Client: My target is a bacterial DUF5615 domain-containing protein: MKLLVDMNLSPRWVDVLADAGIEAAHWSAVGAFNAQDSEIMAYASASNCVGLTHDLDFGAILAATHGEKPSVVQIRAEDVSPDAIGKQIVIALRQMASELEEGALLTVDPNRTRLRLLPLQLRG

The starting design is a 64-residue minibinder: SSLDIIREFLRNGDSEGIFFFVMEFKRNGRKRELFDLLDELSDEEEIKFDILYYEYREKWEKQQ

Predicted starting complex, target first:
Amino acid sequence: MKLLVDMNLSPRWVDVLADAGIEAAHWSAVGAFNAQDSEIMAYASASNCVGLTHDLDFGAILAATHGEKPSVVQIRAEDVSPDAIGKQIVIALRQMASELEEGALLTVDPNRTRLRLLPLQLRG
Amino acid sequence: SSLDIIREFLRNGDSEGIFFFVMEFKRNGRKRELFDLLDELSDEEEIKFDILYYEYREKWEKQQ
């Protein structure tokens, strides 16, 4: 499992994840700083990365495109620094590794973790 | 309430309403409050929210 860290999160996430034995790259080392979310998502899918973000846009793309990949971890917290939420993120990644490898949207805040399997489905 | 407003937009399929609702929160630094509102939605409601948001965002970006 390899993470792709979005531009709106600190590059320090790469080091914190590496210390926990999780491979990661920050988008700033991969592509243009002004890349559209769809470009970052396409790269994550092609590279079998899990996207790590603090924005709703990756989840919205998955919902609207009926996407099966990439998996996304969305942080819903006031403080998104590794110092504040890093241990919780690492625990969640380890617990949900199989689901994230197959395709999932994982929402993490300080109080709970919510998993939704991809593709996101409306039930009429 | 803000939740009632979201649910009215969802009922009506109002992608423009959803988009500018999101932009209001983002422009004013209230992203945490927006996430708190979304956490109160059912999974089905949140998927509809995300679809409508994306739909209008695509139109908006093409007009820039």
């Amino acid at each position: 499992m390899k993470l792709l860290v979005d531009m709106n999160l600190s590059p320090r996430w790469v080091d914190v994840l590496a210390d926990a034995g999780i491979e990661a790259a920050h988008w700033s080392a991969v592509g243009a700083f002004n890349a559209q979310d769809s470009e970052i998502m396409a790269y994550a899918s092609a590279s079998n990365c899990v996207g790590l973000t603090h924005d709703l846009d990756f989840g919205a793309i998955l919902a609207a495109t009926h996407g099966e990949k990439p998996s996304v971890v969305q942080i819903r917290a006031e403080d998104v620094s590794p110092d504040a939420i890093g241990k919780q993120i690492v625990i969640a990644l380890r617990q949900m590794a199989s689901e994230l490898e197959e395709g999932a949207l994982l929402t993490v805040d300080p109080n709970r973790t919510r998993l939704r399997l991809l593709p996101l489905q409306l039930r009429g | 309430s803000s939740l009632d407003i979201i649910r009215e937009f969802l009922r009506n399929g109002d992608s423009e309403g959803i988009f500018f609702f999101v932009m209001e929160f983002k422009r004013n630094g209230r992203k945490r409050e927006l996430f708190d509102l979304l956490d109160e939605l059912s999974d089905e409601e949140e998927i509809k929210f995300d679809i409508l948001y994306y739909e209008y965002r695509e139109k908006w970006e093409k007009q820039q």

Where does it sit?

Consultant: Across a partly nonpolar helical patch on the target, including Leu56, Ala60 and Ala63. The site also takes in acidic Asp37, Asp55 and Asp57, a basic cluster of Arg76, Arg112, Arg114 and Arg116, and the tail from Leu120 to Gly124. The binder mainly uses helices 3 and 4. These structures and the binding effects we discuss may be plausible, but all are computed, not measured.

Client: What does F35Y do in binder helix 3?

Consultant: Predicted affinity decreases. Phe35 rests against target Asp55, Leu56 and Arg76. Tyrosine keeps only Arg76 of these and hydrogen-bonds to the target's His54 backbone. Binder Lys26 also loses its salt bridges, so the new bond may not repay the disturbance.

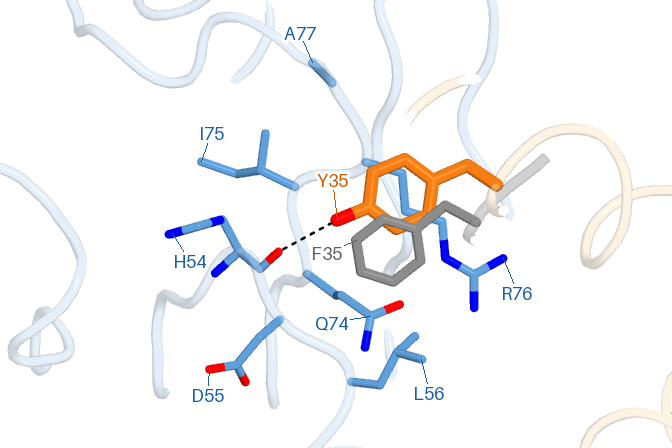
F35Y, with the old side chain gray, the new one orange, and target residues including His54, Leu56 and Arg76 blue. Throughout, dashed lines are the polar contacts of just the one model drawn; the text follows the consensus of the predictions, so the two can differ.

Client: And E46Y, in helix 4?

Consultant: It lowers predicted affinity. Glu46 forms salt bridges with target Arg76, Arg114 and Arg116, which neutral tyrosine cannot replace. The mutant has no reliable placement, so its contacts are unknown.

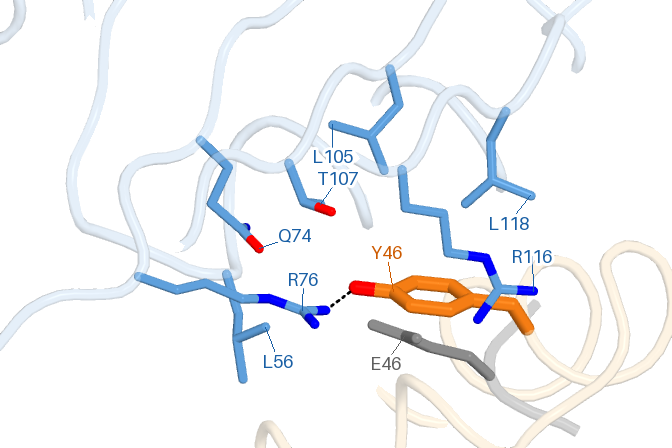
E46Y beside target Gln74, Arg76 and Arg116.

Client: What about R32M, in helix 3?

Consultant: Predicted affinity increases, making this the current lead. Arg32 touches target Glu78, while methionine lies along Arg76, Ala77 and Glu78. A flexible, uncharged chain probably fits this loop better and avoids placing positive charge near Arg76.

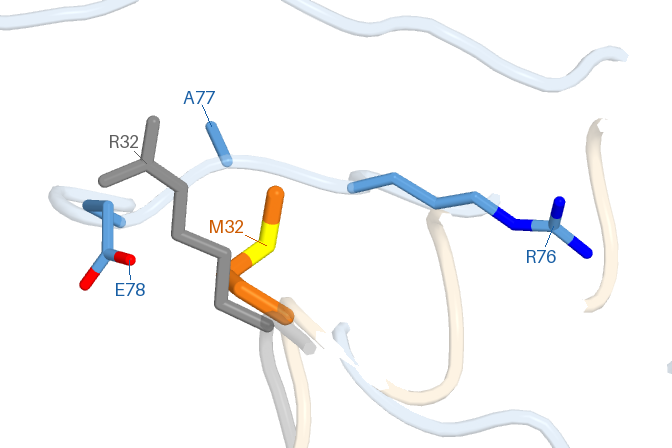
R32M with target Arg76, Ala77 and Glu78.

Client: How does E44D, in helix 4, compare with that?

Consultant: It increases predicted affinity and joins the current lead. Glu44 only grazes the target's tail. Aspartate settles against Leu122 and Arg123 there and hydrogen-bonds to the backbone of Arg123 and Gly124. With charge unchanged, the shorter reach seems to position the carboxylate better.

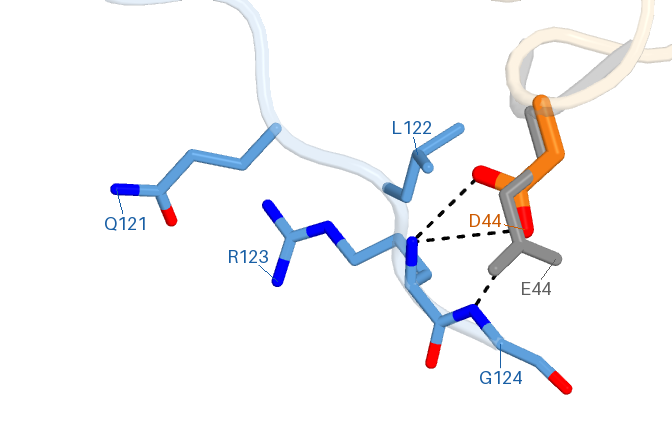
E44D and the target's tail, Gln121 to Gly124.

Client: What happens with F35Q/D44H/I47V/R57S?

Consultant: Predicted affinity decreases sharply, and no dependable pose emerges. Besides Phe35 and Asp44, this replaces binder Ile47, which lies against target Leu120 to Leu122, and binder Arg57, which pairs with target Asp37 and Asp57. No single mutation can be blamed.

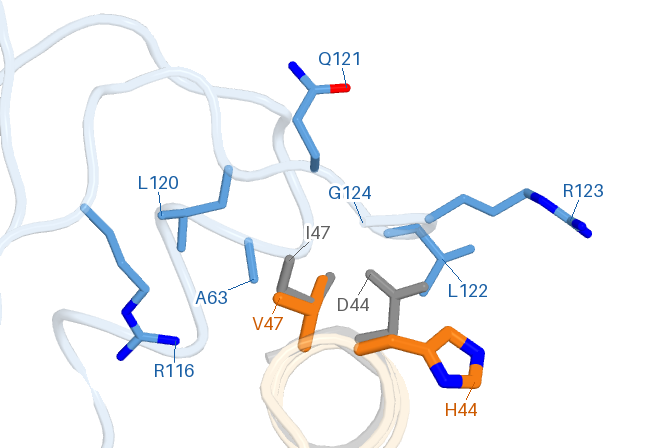
I47V and D44H near target Leu120 to Gly124.

Client: And Y53L, in helix 4?

Consultant: There is a large decrease in predicted affinity. Tyr53 covers target Leu56, Asp57 and Ala60 and hydrogen-bonds to Asp57. Leucine reaches only Leu56, suggesting that this spot needs a broad ring with a polar tip.

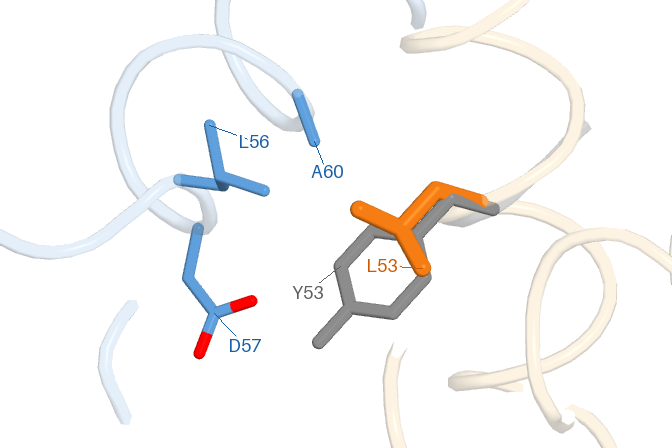
Y53L facing target Leu56, Asp57 and Ala60.

Client: What does K31S do in helix 3?

Consultant: Predicted affinity goes down. Lys31 leans on target His54 and hydrogen-bonds to its backbone. Serine, probably too short, makes no lasting contact, and binder Lys26 loses its salt bridges too.

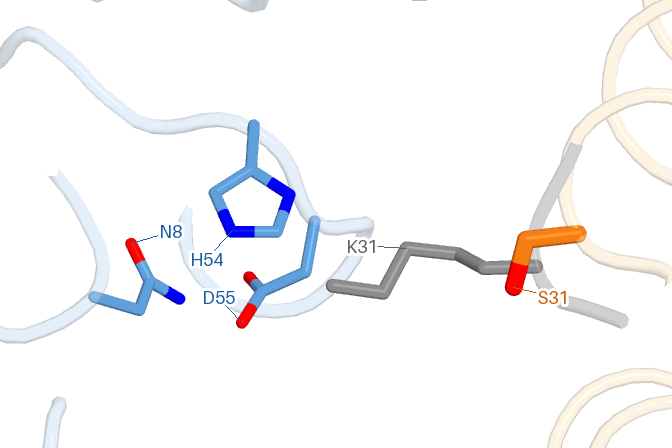
K31S near target Asn8, His54 and Asp55.

Client: What about Lys26 itself, with K26H in helix 2?

Consultant: That decreases predicted affinity. Lysine pairs with target Asp55 and Asp57, whereas histidine holds no steady contact. Shorter and mostly neutral, it seems poorly suited to these acids.

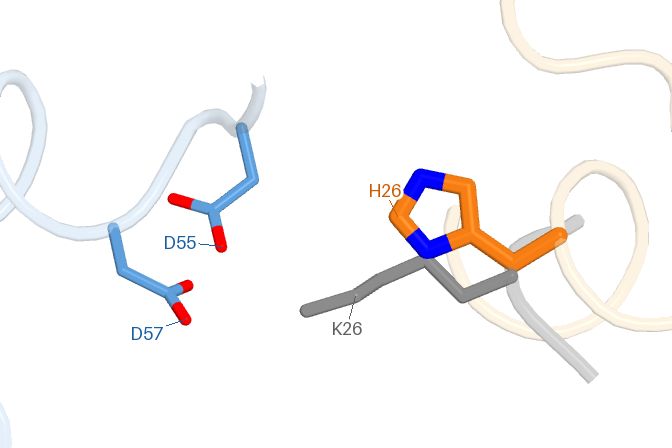
K26H opposite target Asp55 and Asp57.

Client: How does E46M fare?

Consultant: Predicted affinity falls steeply. Glutamate's salt bridges vanish, and methionine merely brushes target Arg76 and Arg116. New packing elsewhere, on target Leu56 and Ala63, does not compensate. Together with E46Y, this points to a need for negative charge here.

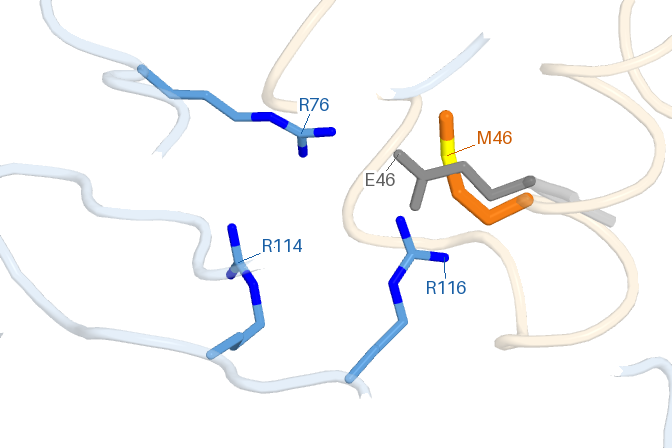
E46M with target Arg76, Arg114 and Arg116.

Client: And R57K, in helix 4?

Consultant: Predicted affinity increases, so the current lead is now R32M/E44D/R57K. Lysine keeps the salt bridge to target Asp37 but trades the one to Asp57 for packing, while binder Val22 gains contact with target Leu56. These contacts do not clearly explain the gain.

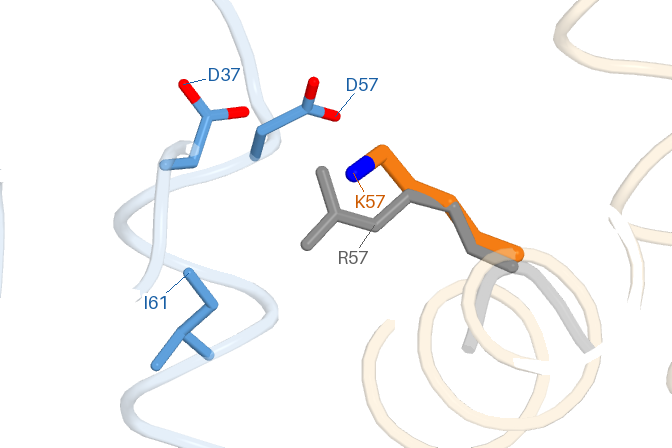
R57K beside target Asp37, Asp57 and Ile61.

Client: What comes of D43Y/E46D/D50P/K57Y, all in helix 4?

Consultant: A large drop in predicted affinity, with no trustworthy pose. The tyrosines remove charges that pair with target Arg114 and Asp37, Asp46 has less reach toward the arginines, and proline may distort the helix over target Ala60. Their effects cannot be separated.

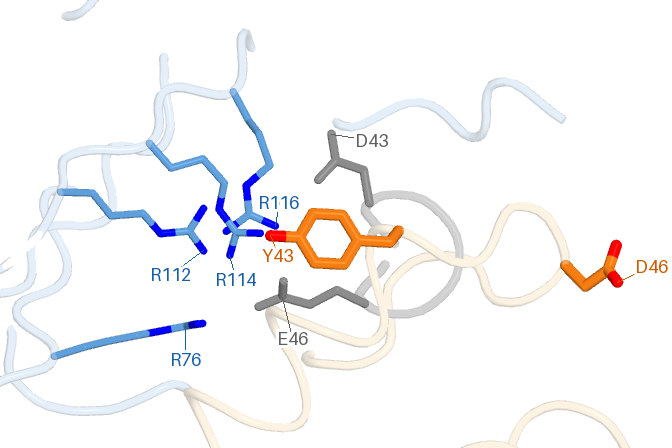
D43Y and E46D laid onto the earlier design's pose, with target Arg76, Arg112, Arg114 and Arg116.

Client: What about D50L alone?

Consultant: Predicted affinity is essentially unchanged, and the current lead stays. Asp50 touches target Ala60, and leucine adds Leu56 and Ala63. Binder Phe35 loses contact with target Asp55, however, which may offset the added nonpolar packing.

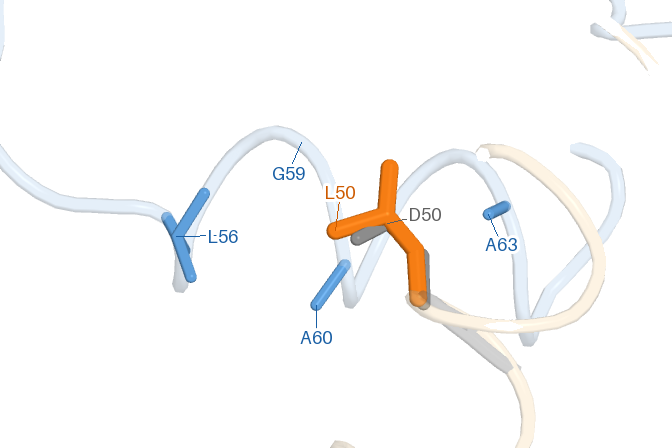
D50L over target Leu56, Ala60 and Ala63.

Client: And M23E/F25L/D44E/Y53H?

Consultant: This mutant's predicted affinity decreases greatly. Positions 23 and 25, in helix 2, make no stable target contact before or after. Glu44 lacks aspartate's hydrogen bonds to the tail, His53 scarcely reaches target Asp57 and Ala60, and binder Lys26 loses its salt bridges. Earlier mutants make positions 44 and 53 plausible causes, though neither is isolated here.

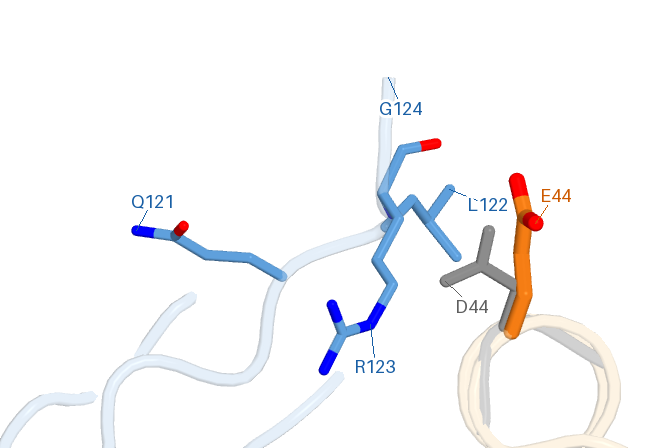
D44E alongside target Gln121 to Gly124.

Client: What does D44V do?

Consultant: It reduces predicted affinity. Valine still touches target Leu122, but its side chain cannot hydrogen-bond to the tail's backbone. Binder Asp43 also loses target Arg114, and binder Lys48 loses Leu122, so aspartate may help hold this region in place.

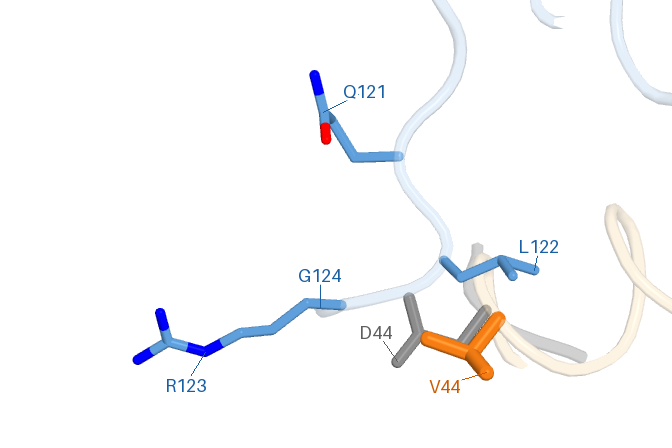
D44V with target Leu122, Arg123 and Gly124.

Client: And F35D?

Consultant: Predicted affinity decreases markedly. Aspartate touches target Arg76 without forming a salt bridge and gives up phenylalanine's contact with target Asp55. Losing the ring and bringing negative charge near Asp55 probably both hurt.

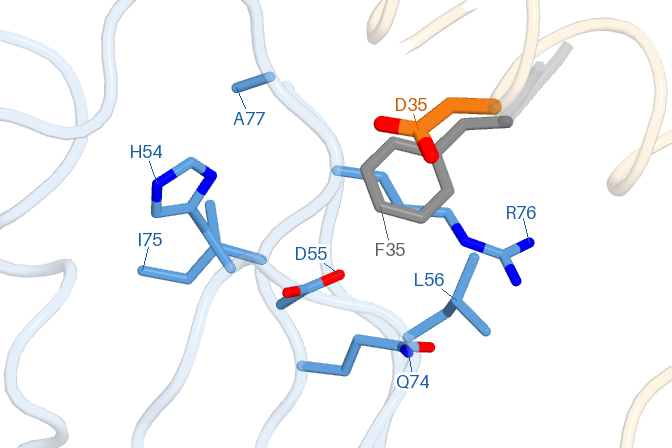
F35D among target Asp55, Leu56 and Arg76.

Client: What about F35Y/D50L/Y54E/E58Q?

Consultant: Predicted affinity increases, and this becomes the current lead. Tyr35 lies against target Leu56 and Arg76 and hydrogen-bonds to Gln74 and the His54 backbone. Leu50 covers target Leu56, Ala60 and Ala63. Farther along helix 4, Glu54 keeps tyrosine's contacts with target Ala60, Ile61 and Ala64, while position 58 stays off the interface. Binder Lys26 loses its bridge to target Asp55, and binder Lys31 its hydrogen bond to His54.

F35Y alone is unfavorable in the starting design, where it lacks the Gln74 and Leu56 contacts, and D50L alone is neutral. Context seems to matter, so the credit belongs to the combination.

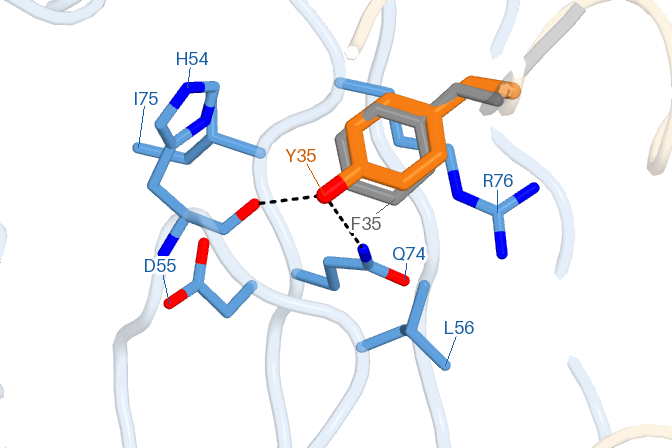
F35Y with target His54, Leu56, Gln74 and Arg76.

Client: Which design is best overall?

Consultant: That one, with predicted affinity far above the starting design's. It carries R32M/F35Y/E44D/D50L/Y54E/R57K/E58Q: SSLDIIREFLRNGDSEGIFFFVMEFKRNGRKMELYDLLDELSDDEEIKFLILYEEYKQKWEKQQ

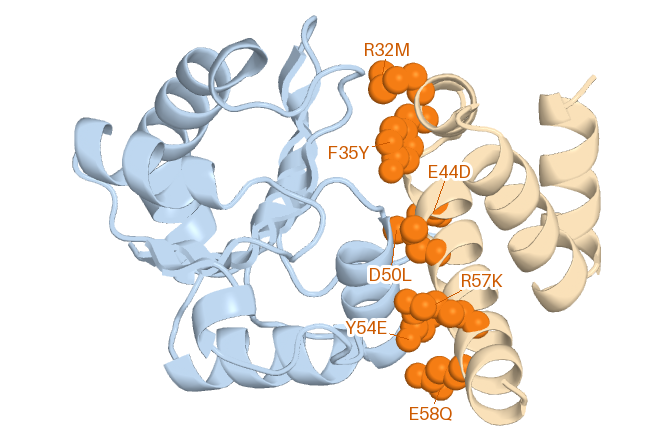
The final complex, with the target pale blue, the binder pale orange, and side chains that differ from the start as orange spheres.

Client: So what does this target want from a binder?

Consultant: The predictions favor matched charges around a packed center. Binder Glu46 faces the target's arginines, as does Asp39, which no mutant tests. Lysines at 26, 31 and 57 meet the target's aspartates. Position 44 favors a short aspartate for the tail's backbone, and position 32 a methionine along the Arg76 loop.

In the center, they favor tyrosine at 53 and an aromatic ring at 35, with tyrosine there favored only in combination. Binder Ile47, Leu50, Ile51 and Glu54 supply further packing, though no individual benefit is established. Avoid neutralizing Glu46, lengthening Asp44 or making it nonpolar, shortening Lys26 or Lys31, shrinking Tyr53, or putting an acid at 35.